The target is ADP-ribosylation factor 2, a small GTPase, from commelinid plants. Its binding site spans helices, strands and loops, with a hydrophobic patch bordered by charged and polar side chains.

Target sequence: MGLTFTKLFSRLFAKKEMRILMVGLDAAGKTTILYKLKLGEIVTTIPTIGFNVETVEYKNISFTVWDVGGQDKIRPLWRHYFQNTQGLIFVVDSNDRERVVEARDELHRMLNEDELRDAVLLVFANKQDLPNAMNAAEITDKLGLHSLRQRHWYIQSTCATSGEGLYEGLDWLSNNIANKA

Starting antibody Fv: VH: DVQLQESGPSLVKPSQTLSLTCSVTGDEIEYQAWSWIRKFPGNRLEYMGYVLLGGLTHYNPSLKSRISITRDTSKNQYYLDLNSVTTEDTATYYCANIDYDYWGQGTLVTVSA VL: DIVLTQSPATLSVTPGNSVSLSCRASQSVRRNLHWYQQKSHESPRLLIKYATERASGIPSRFRGRGRGTRFRLSINSVETEDFGMYFCQQDHSLPHTFGGGTKLEIK

In silico complex, binder last:
């Protein structure tokens, strides 16, 4: 329910303006998750070369969603989306074994950016309803999450279409943003 | 070479909206991110806001939702609207790219009755 | 907001001498501190990016150093064309902020 998710973020409303980014390869389920949150009107940009962006603003928080991978020309500008980012949500299709290495490479490329060094990382291992989906432990290994030093991270199994797992993941994210010094 | 040029009124009355245009040549604005900066009398520079790829904006909280930055990629221009101006908004206004390595010439806007 | 404090406010120098300008941040900006020159009736000009990197076309007499909260811009053997205002700017955190400036003037 949209009110339930908005209440999770209430502990952040007294803080300065911030960004939460939700990224991943195309078709990972990011848009479905954004709509499930029911945080407000979603503003979608007209597609440009390799860069589709959806944004919703709720109180002092800007949620921005885009596909990683694609145009090298615009990648240098991504760092400006990373400024004031307190949380990074990385959505992976747990059933897409063909592209999980690409997803890993994109994740680690992003995490190397100085502007994201203080962001907490939530990984949604999405599409867990599919019978052959990789479980969270396998996704943790394939994404190389244990190699992340000095990064607060958490992985949560989700099914975006049912909403299963979203509350638990976002509760973790909100708590870990709120409890940072 | 990328070049930026501000245009708009040099005199605006209090309570009106200040509207400026930045015309960009030598690059396509849809592949870059763009900002507005102003310089007050006394040499104080203030970041006003920017627009990124995909239209995501950020505005300096000091402008208290009076500001809007938009763009028109078909004209290769981006815009500043500052509502409800007062004499304290008198400044030289610059357009610049997000990294501030390309600047327009600046345009002085005086707010006076 | 991160406050950038520049000192001195005015620095008088004879051409040929060397100077050093200070910028202090109210909290760490890591290396996201940049230096600009602005002469009368001109737009700001980028000199140093990321604390130490000279921008394209900037003479080697300009050197930047520092990280975190303390930064300096040095100008070896000041030339007459160097007189004007110098600003530091941070883009580590939003909103981006500028220092109050140092005026470099002929003695």
């Amino acid at each position: 329910m949209g009110l339930t998710f908005t209440k999770l973020f209430s502990r952040l409303f007294a803080k300065k303006e911030m960004r939460i980014l939700m990224v991943g390869l195309d078709a990972a389920g990011k848009t479905t998750i954004l709509y499930k949150l029911k945080l407000g009107e979603i503003v979608t940009t007209i597609p440009t070369i390799g860069f589709n962006v959806e944004t919703v603003e709720y109180k002092n928080i800007s949620f921005t969603v885009w596909d990683v991978g694609g145009q090298d020309k615009i990648r240098p500008l991504w760092r400006h989306y990373f400024q004031n980012t307190q949380g990074l949500i990385f959505v992976v299709d747990s059933n897409d074994r063909e592209r999980v290495v690409e997803a890993r490479d994109e994740l680690h490329r992003m995490l190397n950016e100085d502007e994201l060094r203080d962001a907490v990382l939530l990984v949604f291992a999405n599409k867990q309803d599919l019978p052959n989906a990789m479980n969270a432990a396998e996704i943790t290994d394939k994404l190389g999450l244990h190699s992340l030093r000095q990064r607060h991270w958490y992985i949560q199994s989700t099914c975006a279409t049912s909403g299963e797992g979203l509350y638990e993941g976002l509760d973790w994210l909100s708590n870990n943003i709120a409890n940072k010094a | 070479d990328v070049q930026l040029q501000e245009s708009g009124p040099s005199l605006v009355k209090p309570s009106q909206t200040l509207s400026l245009t930045c015309s960009v040549t030598g690059d396509e604005i849809e592949y870059q991110a763009w900002s507005w900066i102003r310089k007050f009398p006394g040499n104080r520079l203030e970041y006003m806001g920017y627009v990124l790829l995909g239209g995501l904006t950020h505005y300096n909280p000091s402008l208290k939702s009076r500001i809007s930055i938009t763009r028109d990629t078909s004209k290769n221009q981006y815009y500043l609207d500052l509502n409800s101006v007062t004499t304290e908004d008198t400044a030289t206004y610059y357009c610049a790219n997000i990294d501030y390595d390309y600047w327009g010439q600046g345009t002085l806007v005086t707010v006076s009755a | 907001d991160i406050v950038l404090t520049q000192s001195p406010a005015t620095l008088s120098v004879t051409p040929g001498n060397s100077v050093s300008l200070s910028c202090r941040a109210s909290q760490s900006v890591r290396r996201n501190l940049h230096w600009y020159q602005q002469k009368s009736h001109e737009s700001p000009r980028l000199l140093i990016k990321y604390a130490t990197e000279r921008a394209s076309g900037i003479p080697s007499r300009f050197r930047g150093r520092g990280r975190g909260t303390r930064f300096r811009l040095s100008i070896n053997s000041v030339e007459t064309e160097d007189f004007g205002m110098y600003f530091c700017q941070q883009d580590h955190s939003l909103p981006h902020t500028f220092g109050g400036g140092t005026k470099l003037e002929i003695k």

Binder residues carry H: (heavy chain) or L: (light chain), target residues have no prefix, and each chain is numbered sequentially. The patch includes F51, I74, L77 and Y81, with R19, R79 and H80 nearby. None of these binders has been made or tested, so all structures and outcomes are predictions.

## Variant 1

H:Y59→F alters a residue grazing E17, and H:I98→L one resting against H80. Do they improve complementarity at the interface?

Result: No, predicted binding worsens. Leucine still meets H80, but H:D99 loses its hydrogen bond there, so the altered shape may disturb its neighbour.

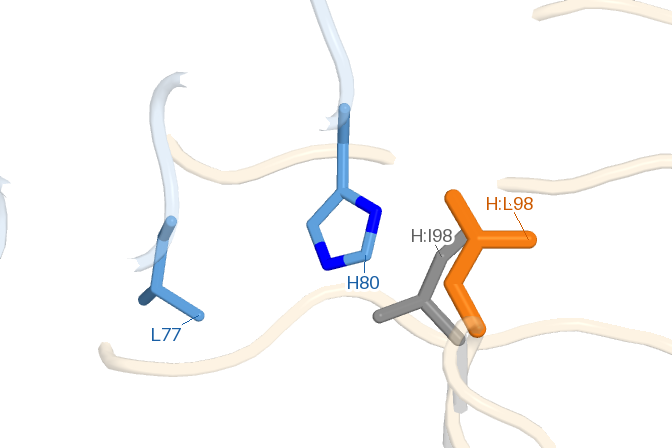
H:I98→L beside L77 and H80, with the old side chain gray, the new orange and target residues blue. The close-ups each come from a single predicted structure, whose polar contacts are dashed; a bond that most other predictions lack is treated as absent in the text.

## Variant 2

H:Y50 hydrogen-bonds to R19, while H:G54 skims T45, V53 and Y81. Is binding gained or reduced with H:Y50→D and H:G54→D?

Result: Sharply reduced, in the prediction, with no reliable complex. Losing the tyrosine's reach or burying a charge could be responsible.

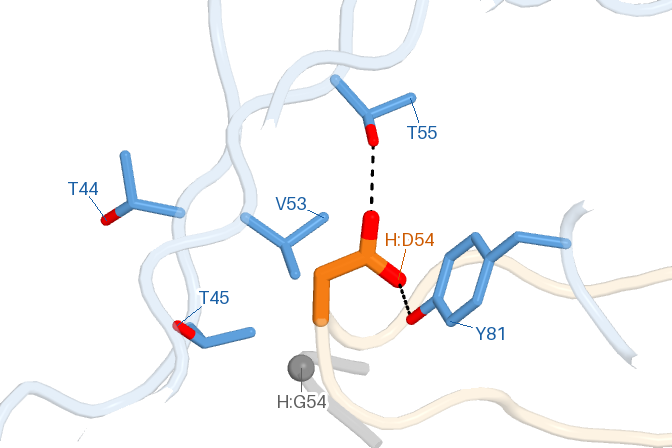
H:G54→D near T45, V53 and Y81.

## Variant 3

H:G55 has no lasting contact; L:L94 lies against Q83 and N84. In what direction, if any, would H:G55→A and L:L94→W move binding?

Result: Downward, as modelled. Tryptophan keeps a backbone hydrogen bond to N84 but loses the packing with Q83. Alanine might also strain a turn suited to glycine.

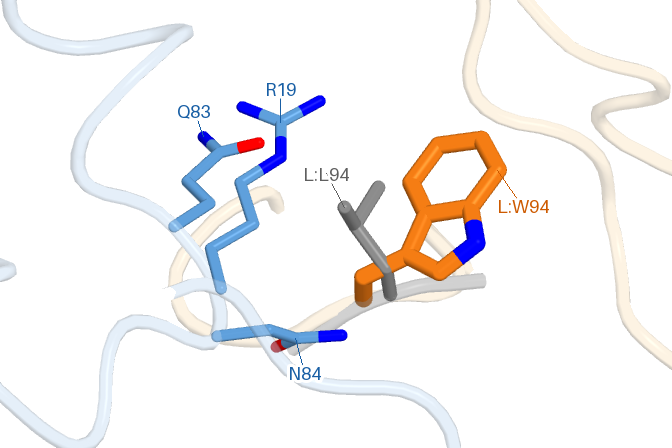
L:L94→W with R19, Q83 and N84.

## Variant 4

H:I98 touches H80, and L:R30 forms a salt bridge with D114 while lying against R117. Are H:I98→D and L:R30→Q harmful or helpful to the complex?

Result: Very harmful, by prediction, and no dependable arrangement emerges. Lost packing and charge pairing may outweigh any relief of repulsion from R117.

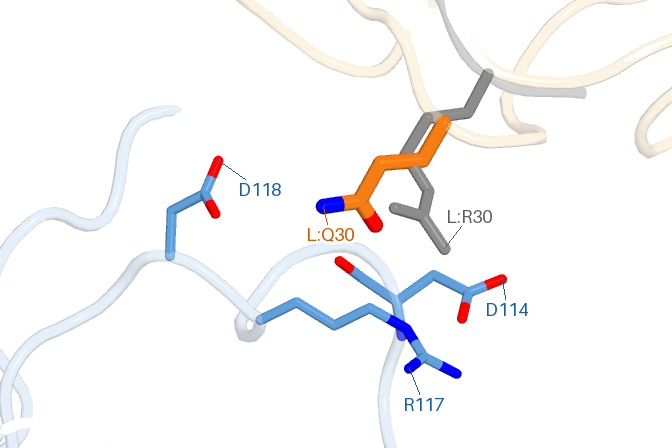
L:R30→Q near D114, R117 and D118.

## Variant 5

H:L53 nestles among F51, I74 and L77; H:Y59 brushes E17. Does the variant with H:L53→D and H:Y59→L retain less affinity than the working design?

Result: Yes, far less is predicted, and its placement is uncertain. A carboxylate in the hydrophobic patch is the likelier cause, since it must shed water without compensation.

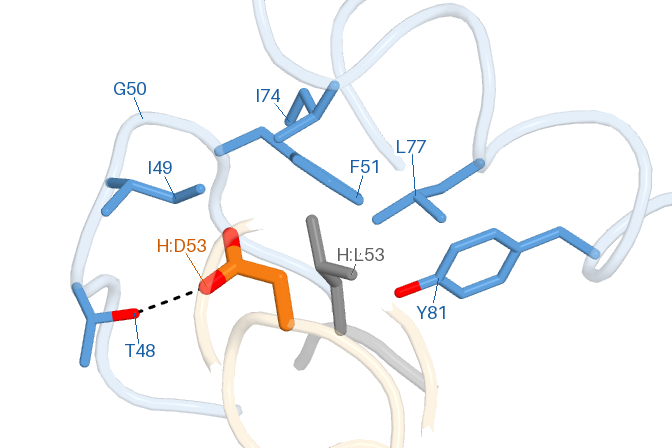
H:L53→D facing F51, I74 and L77.

## Variant 6

H:Y31 rests on I49 and K73, and H:L53 occupies the patch, its backbone hydrogen-bonded to Y81. True or false: H:Y31→D with H:L53→P would boost affinity?

Result: True, predicted affinity goes up, and both edits enter the working design. Aspartate hydrogen-bonds to T48 and still touches I49, while proline keeps L77 and the Y81 bond. Proline may stiffen the loop and aspartate may suit nearby K73, but their contributions cannot be separated.

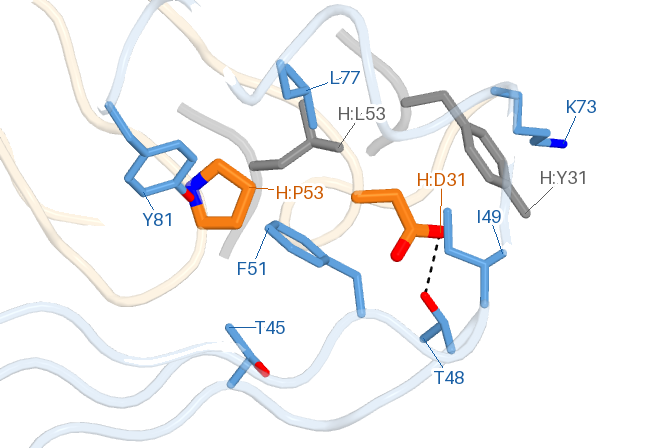
H:Y31→D and H:L53→P among T48, I49, K73, L77 and Y81.

## Variant 7

H:P53 now contacts L77 and Y81, while L:S93 just reaches Q83. Do H:P53→R and L:S93→T improve complementarity?

Result: No, computed binding worsens greatly, leaving no trustworthy complex. Like aspartate earlier, arginine probably brings charge where the target offers nonpolar surface.

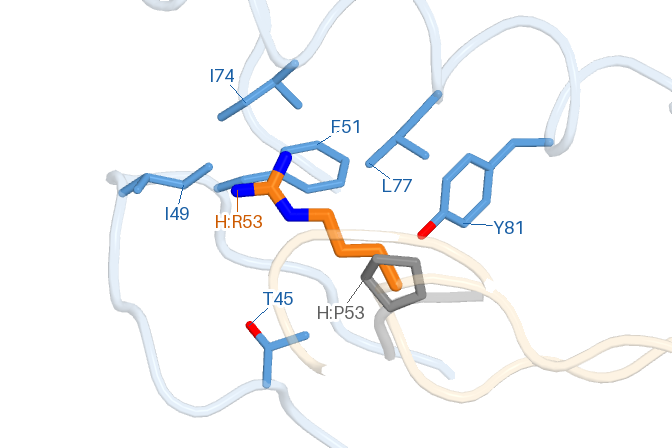
H:P53→R overlaid on the earlier pose, near F51, L77 and Y81.

## Variant 8

L:D91 pairs with R79 and makes backbone hydrogen bonds to R79 and Q83; L:L94 leans on Q83. Is binding gained or reduced with L:D91→E and L:L94→F?

Result: Predicted binding is much reduced. Glutamate keeps the salt bridge but loses the backbone bonds, and phenylalanine only grazes Q83 and N84. Fit seems to matter here even when charge is preserved.

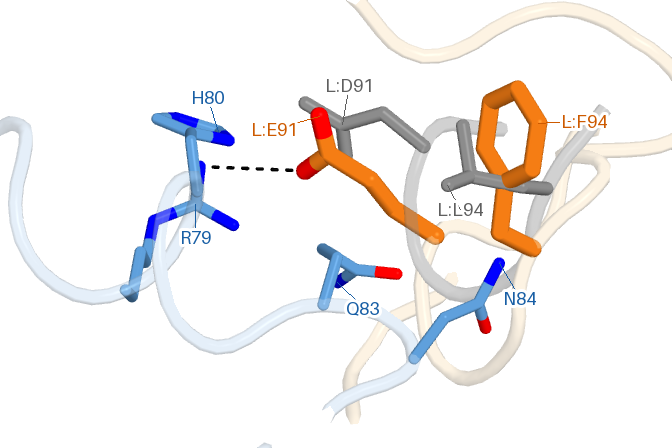
L:D91→E and L:L94→F beside R79, Q83 and N84.

## Variant 9

The H:G54 backbone hydrogen-bonds to T55, and L:L94 touches Q83. Which way, if any, would H:G54→H with L:L94→F move binding?

Result: Steeply downward, as computed. Histidine gains contacts with T45, P47, F51, V53 and Y81, and phenylalanine's backbone bonds to N84. However, the Q83 packing and H:Y50's bond to R19 disappear, suggesting that added bulk shifts the interface.

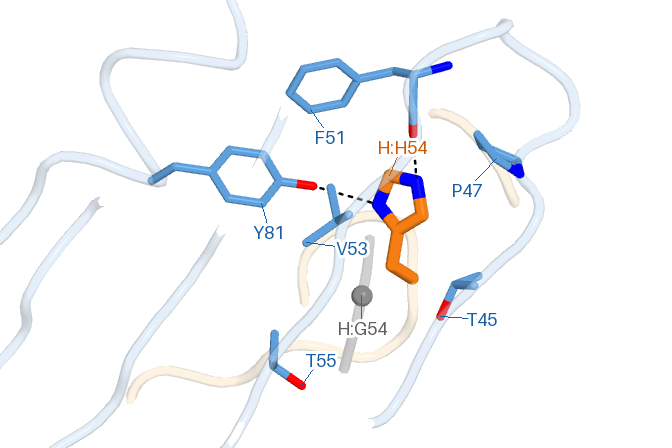
H:G54→H among T45, P47, F51, V53 and Y81.

## Variant 10

H:Y50 hydrogen-bonds to R19 and the H80 backbone; L:N32 lightly touches R79. Are H:Y50→I and L:N32→D harmful or helpful?

Result: Strongly harmful in the model, which finds no convincing placement. Isoleucine cannot supply tyrosine's hydrogen bonds, and an acid near R79 apparently does not compensate.

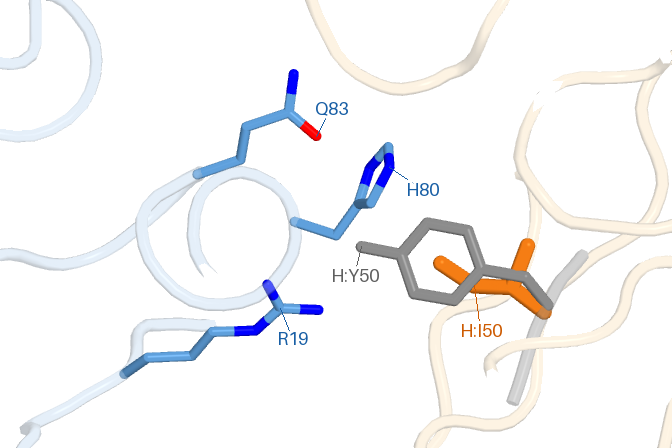
H:Y50→I overlaid on the earlier pose, with R19, H80 and Q83.

## Variant 11

H:L52 sits against H80 and Y81, while H:T57 skims R19 and E57. Does the variant with H:L52→W and H:T57→K retain less affinity than the working design?

Result: Yes, much less is expected, and the binding geometry is unresolved. Tryptophan may crowd the target's rings, and lysine may repel R19.

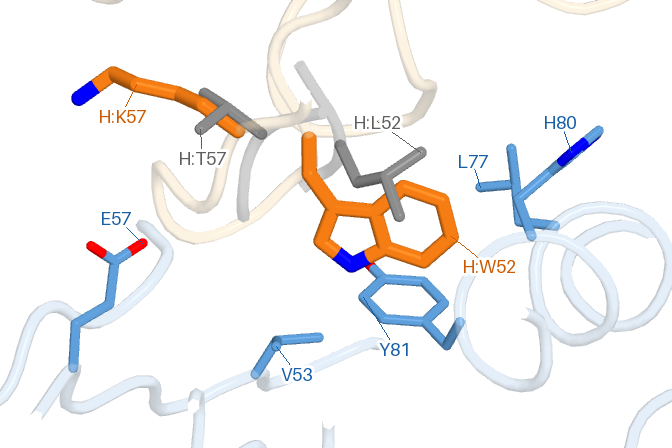
H:L52→W and H:T57→K overlaid on the earlier pose, near E57, H80 and Y81.

## Variant 12

H:P53 meets L77 and Y81, and L:D91 engages R79 and Q83. True or false: H:P53→L with L:D91→L would boost affinity?

Result: False; predicted affinity falls a long way. H:L53 contacts P47, F51 and L77, while L:L91 keeps only the backbone bond to Q83. The lost R79 salt bridge is a plausible cause, though removing proline may contribute.

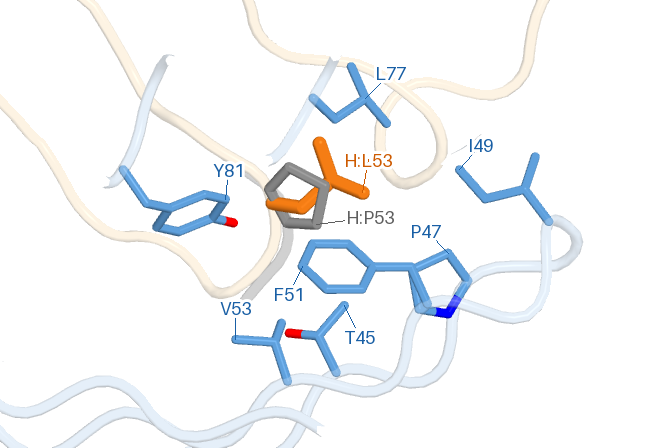
H:P53→L with P47, F51, L77 and Y81.

## Variant 13

H:A33 brushes L77, and H:L56 lies against R19 and Y81. Do H:A33→G and H:L56→V improve complementarity?

Result: Yes, modelled binding improves, and the working design takes both edits. Glycine still brushes L77, while valine keeps Y81 and trades R19 for V53. H:D31 gains a salt bridge with K73, and H:G54 a backbone bond to T45. The smaller residues may together let the loops settle more snugly.

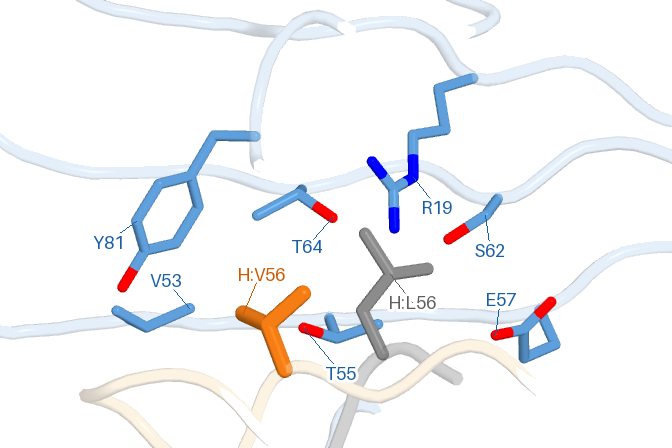
H:L56→V near R19, V53 and Y81.

## Variant 14

H:D99 forms a salt bridge with R79 and a hydrogen bond with H80; L:S93 has no persistent contact. Is binding gained or reduced with H:D99→G and L:S93→A?

Result: Reduced, by prediction. Glycine loses those interactions, the likely cost, and alanine scarcely reaches Q83. H:D31's bridge to K73 also goes.

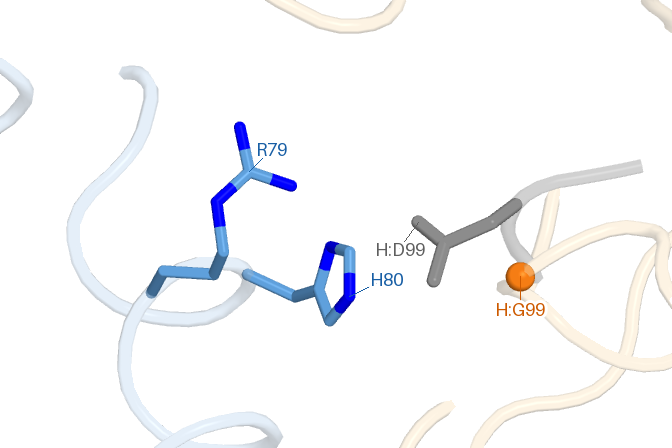
H:D99→G beside R79 and H80.

## Variant 15

H:G33 grazes L77, and L:Y50 hydrogen-bonds to R79. In what direction, if any, would H:G33→T and L:Y50→T move binding?

Result: Far downward in the prediction, with no credible complex. Threonine may be too bulky beside L77, too short to reach R79, or both.

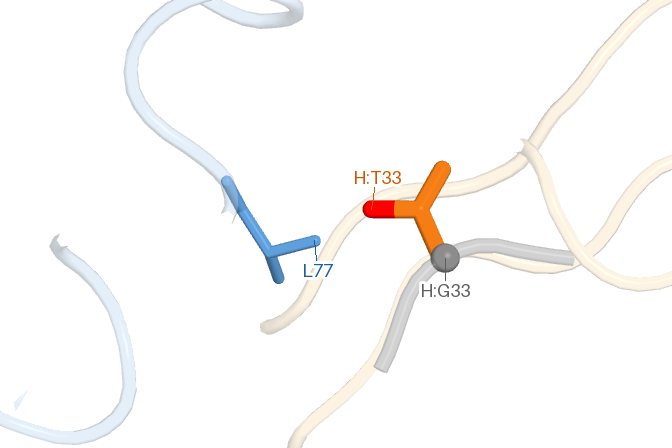
H:G33→T overlaid on the earlier pose, beside L77.

## Variant 16

H:Y50 bonds to R19 and H80, and H:L52 presses against H80 and Y81. Are H:Y50→W and H:L52→V harmful or helpful?

Result: Severely harmful, as computed. The binder shifts to a different pose, with tryptophan on F13 and valine on S10, probably because the original fit around H80 is disrupted.

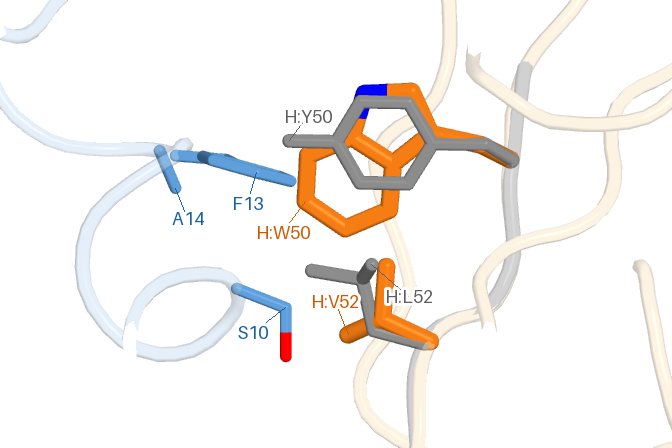
H:Y50→W and H:L52→V near S10, F13 and A14, with the old binder overlaid on the new pose.

## What this target wants

Variant 13 is the best design, combining H:Y31→D, H:A33→G, H:L53→P and H:L56→V. Its predicted binding is far better than the starting antibody's.

Final sequence: VH: DVQLQESGPSLVKPSQTLSLTCSVTGDEIEDQGWSWIRKFPGNRLEYMGYVLPGGVTHYNPSLKSRISITRDTSKNQYYLDLNSVTTEDTATYYCANIDYDYWGQGTLVTVSA VL: DIVLTQSPATLSVTPGNSVSLSCRASQSVRRNLHWYQQKSHESPRLLIKYATERASGIPSRFRGRGRGTRFRLSINSVETEDFGMYFCQQDHSLPHTFGGGTKLEIK

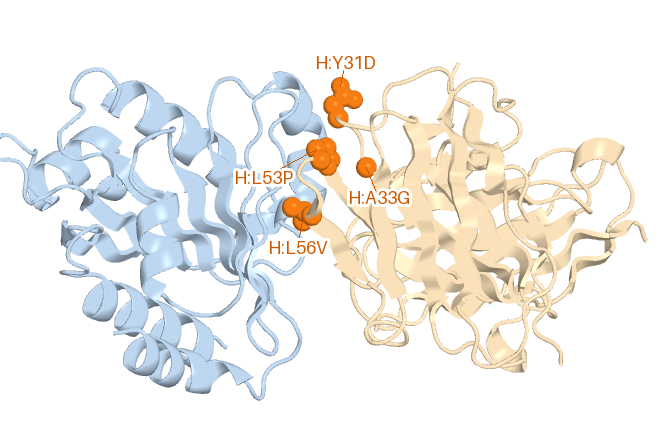
The final complex, with the target pale blue, the binder pale orange and side chains changed from the start as orange spheres.

The predictions favor compact nonpolar side chains over the hydrophobic patch: H:L52 on H80 and Y81, H:P53 on F51, I74 and L77, and H:V56 on V53 and Y81. Around it, they favor aspartates facing basic residues, with H:D31 at K73 and both H:D99 and L:D91 at R79. Tyrosines supply hydrogen bonds, H:Y50 to R19 and H80 and L:Y50 to R79, while H:I98 and L:L94 add aliphatic packing.

Because the edits come in pairs, lessons about single positions remain inferences. The predictions argue against charge at H:53, enlarging H:G54, aromatic replacements for L:L94, replacing H:Y50, and removing the partners of R79.